The target is a DUF5640 domain-containing protein from Alphaproteobacteria.

Target sequence: MRSWLAVSGAVLTLFALSGGGAMAEPVSSIGEVAGSWQSKSGVLTLEIRQDGTFSVTYPSATRNGVAKLIDGALVLPFSNNQGELKLGWNSGALEGSYIIDIVTGPLRIERVANKD

Starting antibody Fv, numbered sequentially along each chain: VH: EVQLVESGGGLVQPGGSLRLSCAASGFTLSDYVMHWVRQAPGKGLEWVASINADLGNTYYADSVKGRFTISADTSKNTAYLQMNSLRAEDTAVYYCARLDYTDTDYPENYRMYWGQGTLVTVSS VL: DIQMTQSPSSLSASVGDRVTITCRASQSILNLLAWYQQKPGKAPKLLIYSADKLESGVPSRFSGSRSGTDFTLTISSLQPEDFATYYCQQYSGTTLTFGQGTKVEIK

In silico complex, binder last:
Amino acid sequence: MRSWLAVSGAVLTLFALSGGGAMAEPVSSIGEVAGSWQSKSGVLTLEIRQDGTFSVTYPSATRNGVAKLIDGALVLPFSNNQGELKLGWNSGALEGSYIIDIVTGPLRIERVANKD
Amino acid sequence: EVQLVESGGGLVQPGGSLRLSCAASGFTLSDYVMHWVRQAPGKGLEWVASINADLGNTYYADSVKGRFTISADTSKNTAYLQMNSLRAEDTAVYYCARLDYTDTDYPENYRMYWGQGTLVTVSS
Amino acid sequence: DIQMTQSPSSLSASVGDRVTITCRASQSILNLLAWYQQKPGKAPKLLIYSADKLESGVPSRFSGSRSGTDFTLTISSLQPEDFATYYCQQYSGTTLTFGQGTKVEIK
Repeated sequence: MRSWLAVSGAVLTLFALSGGGAMAEPVSSIGEVAGSWQSKSGVLTLEIRQDGTFSVTYPSATRNGVAKLIDGALVLPFSNNQGELKLGWNSGALEGSYIIDIVTGPLRIERVANKD
Repeated sequence: EVQLVESGGGLVQPGGSLRLSCAASGFTLSDYVMHWVRQAPGKGLEWVASINADLGNTYYADSVKGRFTISADTSKNTAYLQMNSLRAEDTAVYYCARLDYTDTDYPENYRMYWGQGTLVTVSS
Repeated sequence: DIQMTQSPSSLSASVGDRVTITCRASQSILNLLAWYQQKPGKAPKLLIYSADKLESGVPSRFSGSRSGTDFTLTISSLQPEDFATYYCQQYSGTTLTFGQGTKVEIK
């Protein structure tokens, strides 16, 4: 599995940091990131559940998987192996990168206030 | 500075093999999906293959499935296209490409960055 | 695979003319479409991305639009340097697909 290839150190993707923002910081538990998240435009949404399962929704699909923590990085590999998110903390948001099918790029997502 | 440099093109007989290289600099190749696109003389652009080196996924056009293999060596920051069982219709300029992004949202706003190409001629 | 049907395959126009080139996708690709210009012996040059966003350094006479699965590249006033072949390219899903190209010739 790709996750153990990064076991030798903290691996956070920094290639997409913009505007002189803070460096990405480690995620310490799944519980701290559980909840609803969305990109700035709302085009991509993410649900992380307390049991560590997640769902990513974007215009063409919903993808599922089980979240992992690898040396402080939040790694969200899709169960179909056609993508992943790699994220860390940056100024109260999760920031890092995505790979979805044949597209890669930077990603910043912010927590959405839940309604009970 | 981002650079993509293709190499390995040349003249080969039908049924032969060649391996193309795409040396990347200025970025980490495994952070991106890398692509090969070809253009036959006087013809349009045709996508050939793509690789996500981090996940190990590969994708091929129907015209090359079973004959071409895309790969990457992340320690050399280089992508490869192994072309076997070459045919005259494989004659083309082969471009290496990277998808480029423009912001930190999902990729409504991205573009493809191209190398300069390497010529493959398949002829008796 | 998603097919991109580009038309016309060629056209002739005079300097100053408005030129319109179209692409139709065989299924929804949202706005995940780019337009490229290619001159002989050169790699393709990006003009438009995300269907209607102009790449930096590209003249404002170039514009793109989308209506459903129909996409249009417009050159509002053709210049002599616009002699080239133009391609649309979709980047939705697991393949990249190009239109067959439109050769624009200056009369």

All structures and binding outcomes here are predictions from modeled target–binder complexes, not measurements.

## Variant 1

Heavy-chain L99M in CDR-H3 is paired with light-chain G93N in CDR-L3. The starting design cannot be placed reliably on the target, so neither original residue has known contacts. The pair is predicted to impair binding and is dropped. Its placement is also uncertain, leaving the cause unexplained.

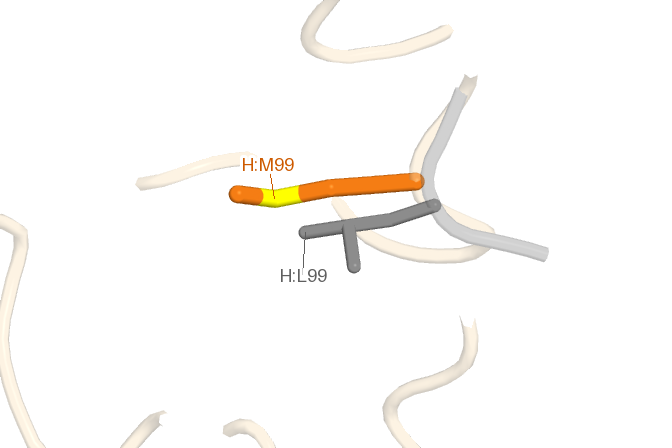
Heavy-chain L99M, with the old binder overlaid on the new pose, the old side chain gray and the new one orange; target residues, blue in close-ups, are too distant to draw. The close-ups each come from a single predicted structure, whose polar contacts are dashed; the text follows the consensus of the predictions, so the two can differ.

## Variant 2

Heavy-chain N57V (CDR-H2) and light-chain L30M (CDR-L1) replace an amide and a leucine whose partners are unknown. Computed binding goes down, so the starting design remains the parent sequence. No dependable interface emerges to suggest why.

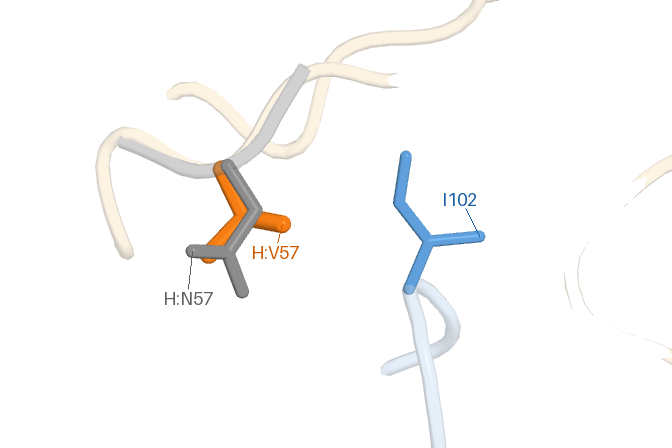
Heavy-chain N57V near target I102, with the old binder overlaid on the new pose.

## Variant 3

Heavy-chain N52E adds a charge to CDR-H2, and heavy-chain Y106F removes a hydroxyl from CDR-H3. Neither original residue has assignable contacts. The calculation disfavors the pair, which is set aside. The binding mode stays unresolved and offers no explanation.

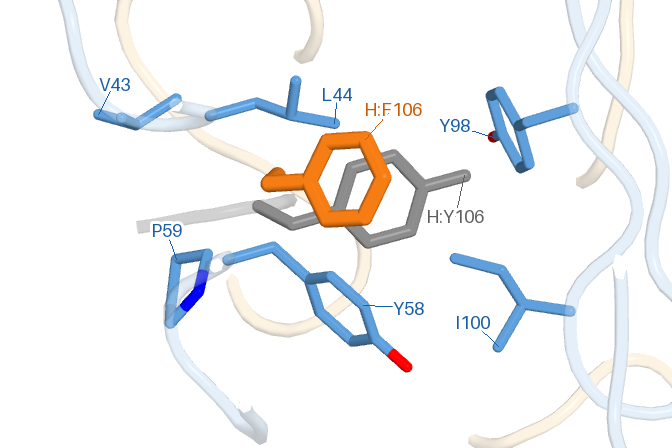
Heavy-chain Y106F near target V43, Y58, P59 and Y98, with the old binder overlaid on the new pose.

## Variant 4

Heavy-chain D54P (CDR-H2) comes with light-chain T95S (CDR-L3), again at positions without established contacts. The pair is predicted to improve binding and becomes the parent sequence.

The antibody now has a defined placement, with heavy-chain P54 against target I99 and light-chain S95 grazing target I102. Proline plausibly suits an isoleucine neighbor better than a charged aspartate does and may stiffen the loop, though neither substitution is tested alone.

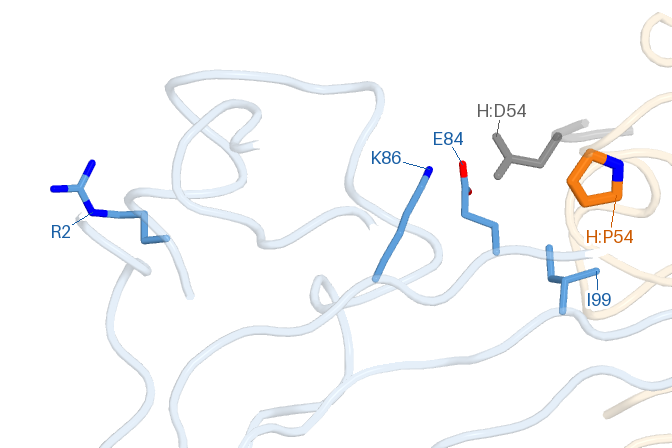
Heavy-chain D54P among target E84, K86 and I99.

## Variant 5

Heavy-chain Y59R (CDR-H2) replaces a tyrosine that hydrogen-bonds to target Q82 and lies against target D101 and I102. Light-chain Y91G (CDR-L3) removes a ring that skims target V103. The combination is computed to be unfavorable and is not kept. The placement becomes uncertain again, perhaps because both rings help seat this largely nonpolar target segment.

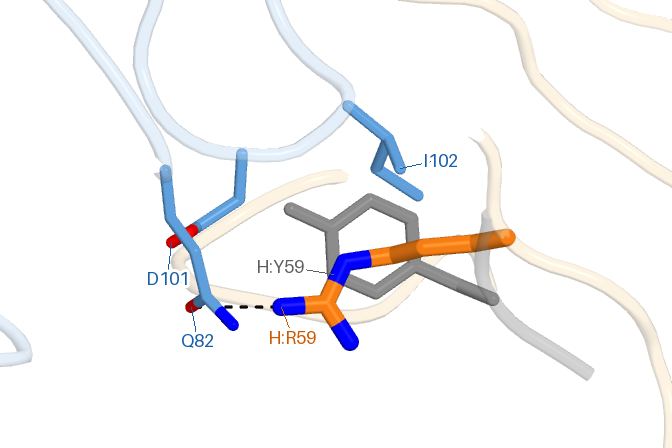
Heavy-chain Y59R with target Q82, D101 and I102.

## Variant 6

Heavy-chain D103E and D105Y both fall in CDR-H3. D103 only brushes target P106, while D105 rests against target K40 and hydrogen-bonds to the backbone and side chain of target S41. Computed binding goes up, and both substitutions enter the parent sequence.

Heavy-chain E103 keeps the marginal contact, and Y105 gives up the hydrogen bonds to lie against target K40 and R108. The antibody shifts, bringing light-chain L32 onto target Y58 and light-chain S92 onto target P59. A ring can cover the long stems of basic side chains, which, along with the added light-chain contacts, may outweigh the lost bonds.

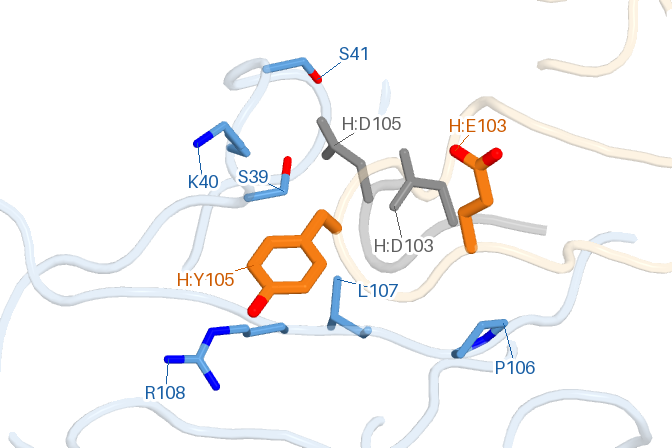
Heavy-chain D105Y and D103E with target K40, S41, P106 and R108.

## Variant 7

Heavy-chain P107L changes a CDR-H3 proline with no persistent target contact. Light-chain L32Y enlarges the CDR-L1 leucine lying against target Y58 and P59. The pair is predicted to destabilize the complex and is discarded.

In a shifted pose, heavy-chain L107 reaches target P106, but light-chain Y32 only grazes target P59 and S60. New contacts form elsewhere, while heavy-chain Y59 and light-chain S92 lose packing against target Q82 and P59, respectively. The ring may fit poorly, or CDR-H3 may need proline's rigidity.

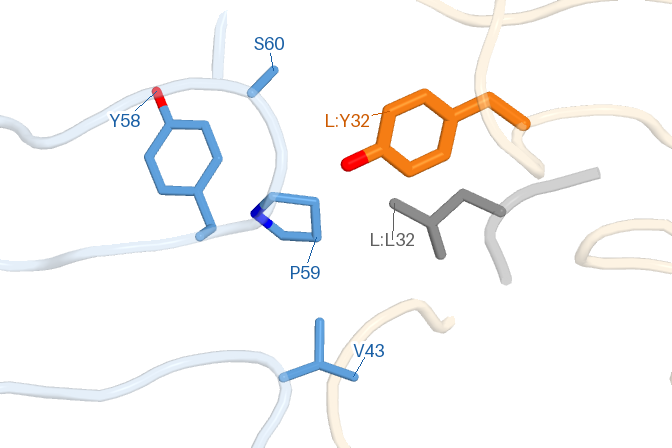
Light-chain L32Y with target Y58, P59 and S60.

## Variant 8

Heavy-chain L55H (CDR-H2) replaces a leucine touching target G83 and I99. Heavy-chain Y101L (CDR-H3) replaces a tyrosine in loose contact with target Y58, Y98 and V103 through P106. Computed binding is essentially unchanged, and the parent sequence stays.

Heavy-chain H55 hydrogen-bonds to target N81 and touches target G83 and E84, while the backbone of heavy-chain L101 bonds to target Y98 and T104. As the antibody shifts, however, packing against target Q82, P106 and P59 is lost elsewhere. Gains and losses appear to cancel.

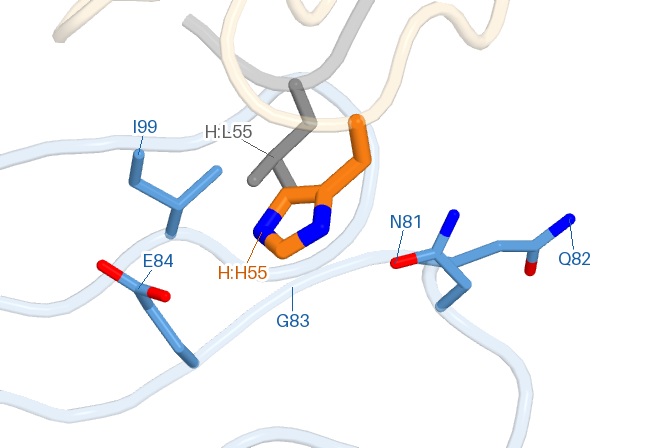
Heavy-chain L55H with target N81, G83, E84 and I99.

## Variant 9

Heavy-chain Y105W enlarges the ring lying against target K40 and R108, and light-chain S92R (CDR-L3) lengthens the serine touching target P59. The calculation strongly disfavors this variant, and it is dropped.

Heavy-chain W105 retains only target R108, and light-chain R92 just reaches target S60. The pose moves, separating heavy-chain V33 from target T104 and light-chain L32 from target Y58. Extra bulk at either site may pry the interface apart.

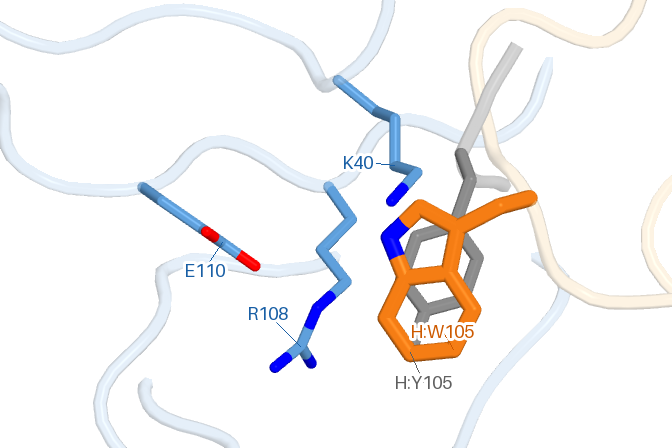
Heavy-chain Y105W with target K40, R108 and E110.

## Variant 10

Heavy-chain V33M (CDR-H1) lengthens a valine set against target I102 and T104. Light-chain G93D puts an acid where glycine skims target D101 and I102. Computed binding falls sharply, so the parent sequence stands.

No reliable placement survives. Methionine may crowd the target strand, and aspartate could repel target D101. Since the variant carrying neutral light-chain N93 also fares worse, glycine's size or flexibility may matter too.

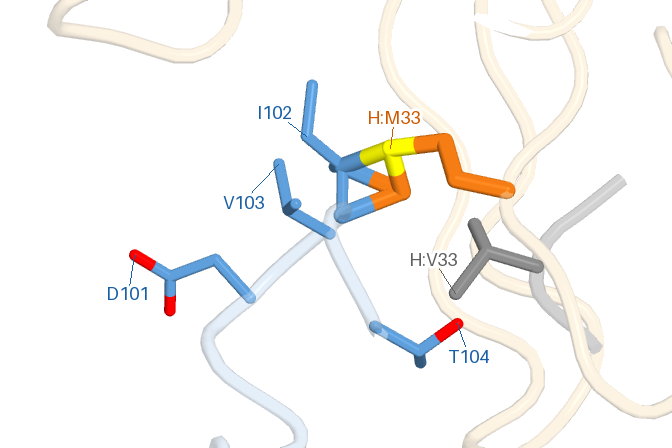
Heavy-chain V33M with target D101, I102, V103 and T104.

## Variant 11

Heavy-chain D31P alters a CDR-H1 residue without a lasting target contact, and light-chain Y91E replaces the ring skimming target V103. Together they are predicted to impair binding and are not retained.

Heavy-chain P31 grazes target T104, and light-chain E91 presses against target I102 and V103. The pose shifts, with heavy-chain Y105 gaining target P106 while heavy-chain T104 loses target P106 and L107. Placing a carboxylate against nonpolar side chains probably costs more than the closer contact returns.

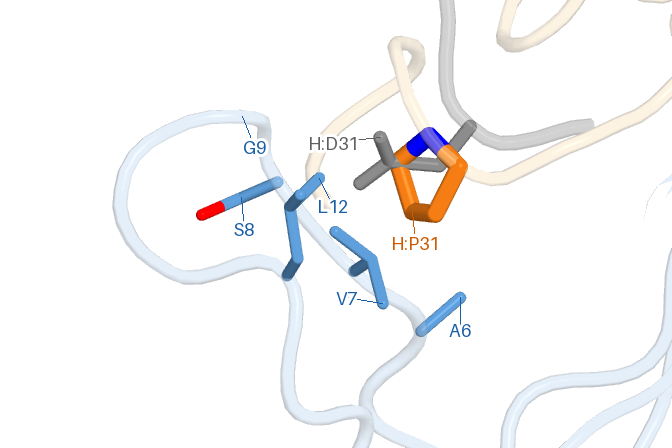
Heavy-chain D31P with target A6, V7, S8, G9 and L12.

## Variant 12

Heavy-chain P107L returns, at a proline still lacking a steady partner, alongside light-chain T94V (CDR-L3), whose threonine touches target D101. The result is computed to be unfavorable, and neither is kept.

Light-chain V94 holds the same contact without a hydroxyl, and heavy-chain L107 only brushes target Y98. The antibody moves, and heavy-chain T104 leaves target L107. Two setbacks sharing P107L suggest that proline shapes the loop, although the accompanying substitutions could also contribute.

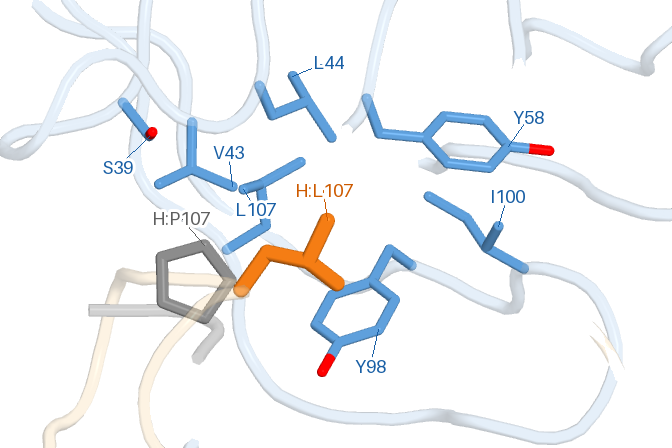
Heavy-chain P107L among target V43, Y58, Y98 and L107.

## Variant 13

Heavy-chain L55N makes the leucine against target G83 and I99 polar. Heavy-chain T104S removes a methyl from the CDR-H3 threonine contacting target P106, L107 and R108. The pair is predicted to destabilize the complex severely and is discarded.

The binding mode becomes indeterminate. Both substitutions shrink a packing surface, a likelier cause than polarity alone, given that the variant with heavy-chain H55 holds level.

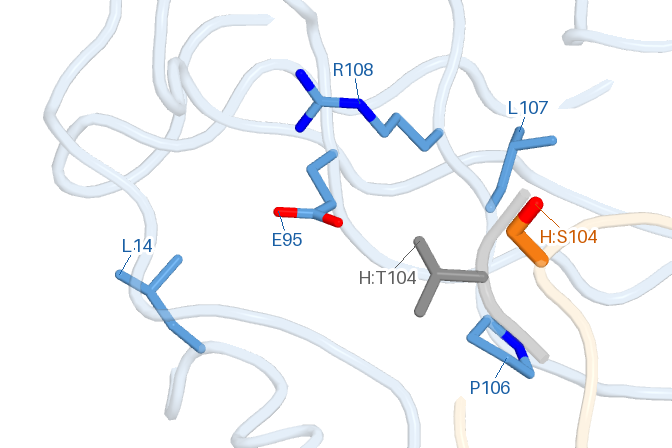
Heavy-chain T104S with target E95, P106, L107 and R108.

## Variant 14

Heavy-chain Y101N shrinks the tyrosine loosely touching target Y58, Y98 and V103 through P106. Heavy-chain N109D, also in CDR-H3, changes a residue with no consistent target contact. The calculation favors this pair, which becomes the parent sequence.

Heavy-chain N101 sits against target G105 and hydrogen-bonds to the backbone of target P106, while heavy-chain D109 still has no regular partner. Heavy-chain P107 now meets target V43, and both its backbone and heavy-chain Y110 hydrogen-bond to target Y58, although heavy-chain T104 loosens from target P106.

Removing the ring may let the loop settle. The level result with heavy-chain L101 hints that the amide matters as well as size, but an indirect effect of D109 cannot be excluded.

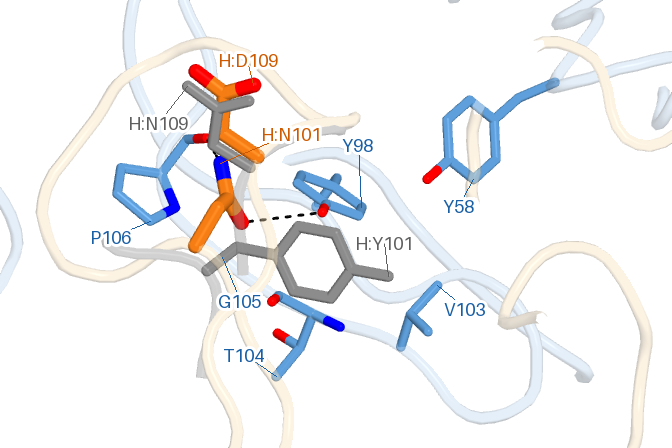
Heavy-chain Y101N and N109D with target Y58, Y98, G105 and P106.

## Variant 15

Heavy-chain S50Q (CDR-H2) enlarges a serine touching target I102. Heavy-chain P107V replaces the proline now nestled among target S39, V43, Y58, Y98 and L107. Computed binding goes down steeply, and the pair is dropped.

The antibody can no longer be placed with confidence. Glutamine may crowd target I102, and valine, like leucine earlier, lacks the ring that probably holds CDR-H3 in shape.

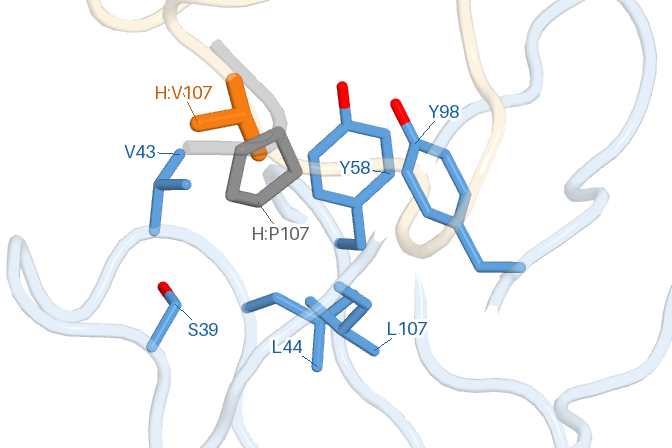
Heavy-chain P107V among target S39, V43, Y58, Y98 and L107, with the variant overlaid on the earlier pose.

## Variant 16

Heavy-chain T104Y and Y106W enlarge CDR-H3 residues that respectively graze target P106 and lie against target K40. They are predicted to impair binding greatly and are not carried forward.

Heavy-chain Y104 still makes only slight contact, while W106 moves to target V43 and P59. In the shifted pose, heavy-chain Y105 loses target R108, and heavy-chain P107 loses target S39 and its bond to target Y58. The larger rings seem to displace their neighbors.

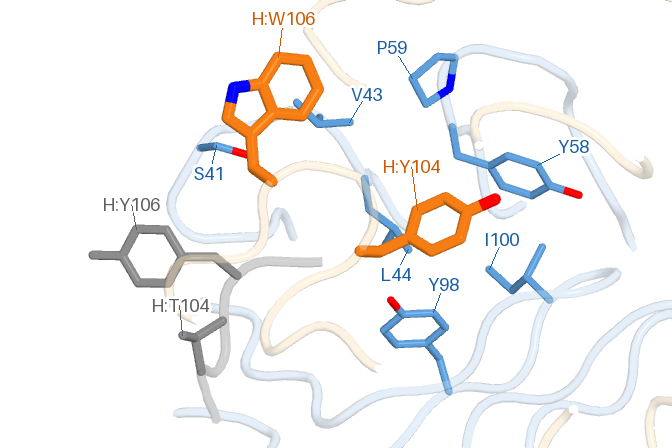
Heavy-chain T104Y and Y106W near target V43, Y58 and P59, with the old binder overlaid on the new pose.

## Variant 17

Heavy-chain D100H replaces the CDR-H3 aspartate against target T104. Heavy-chain Y105M replaces the ring now spanning target E95, P106, L107 and R108. The pair is computed to be highly unfavorable, leaving the parent sequence unchanged.

No trustworthy pose remains. Flexible methionine may not reproduce tyrosine's flat surface, and histidine could disturb the base of the loop.

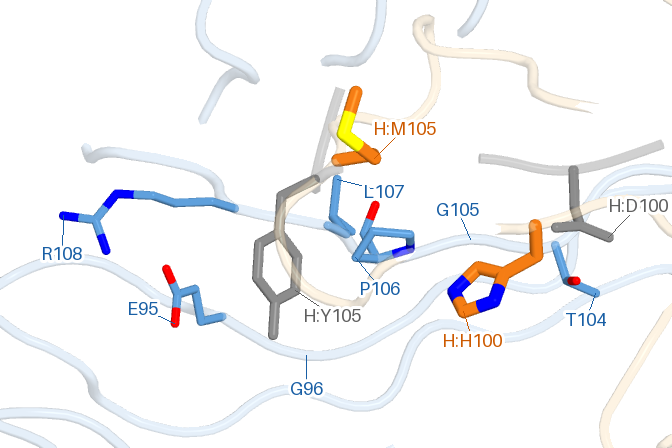
Heavy-chain Y105M and D100H with target E95, T104, P106, L107 and R108.

## Final design and target preferences

Variant 14 is the best overall, carrying heavy-chain D54P, Y101N, D103E, D105Y and N109D plus light-chain T95S. Its predicted binding is far better than that of the starting design, with moderate confidence in the modeled interface.

Final sequence: VH: EVQLVESGGGLVQPGGSLRLSCAASGFTLSDYVMHWVRQAPGKGLEWVASINAPLGNTYYADSVKGRFTISADTSKNTAYLQMNSLRAEDTAVYYCARLDNTETYYPEDYRMYWGQGTLVTVSS VL: DIQMTQSPSSLSASVGDRVTITCRASQSILNLLAWYQQKPGKAPKLLIYSADKLESGVPSRFSGSRSGTDFTLTISSLQPEDFATYYCQQYSGTSLTFGQGTKVEIK

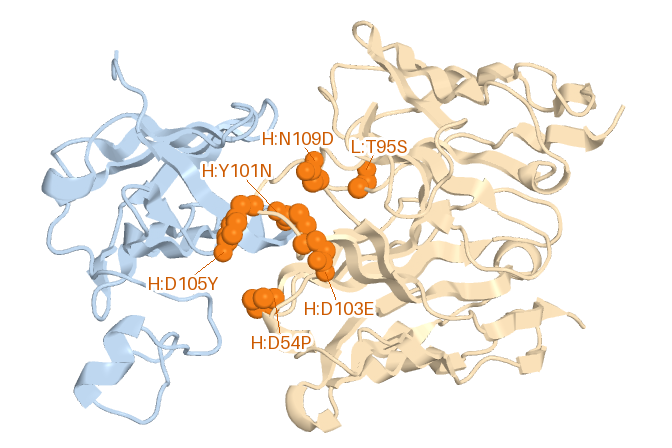
The final complex, with the target pale blue, the binder pale orange and side chains that differ from the start shown as orange spheres.

The predictions favor compact side chains around target I102 through T104, as supplied by heavy-chain V33 and S50, with heavy-chain H35 and light-chain L96 also covering target I102. Nearby, heavy-chain P54 and L55 offer nonpolar surface to target I99, while heavy-chain N52, N57 and Y59 hydrogen-bond to target D101, N81 and Q82, respectively.

In heavy-chain CDR-H3, they favor a small amide at 101 for the target P106 backbone, tyrosine at 105 across target P106 through R108, and proline at 107 among target V43, Y58 and Y98. Heavy-chain E108 adds a hydrogen bond to target S41, and heavy-chain Y110 bonds to target Y58 and Y98. Light-chain L30, L32 and S92 cover target P59 with modestly sized side chains.

The calculations argue against added bulk at heavy-chain 33, 50 and 104 through 106 or light-chain 32 and 92, acids at light-chain 91 and 93, and replacing heavy-chain P107. They also disfavor trimming heavy-chain L55 and T104 or removing the rings of heavy-chain Y59 and Y105. Because every variant pairs two substitutions, these preferences remain inferences at any single position.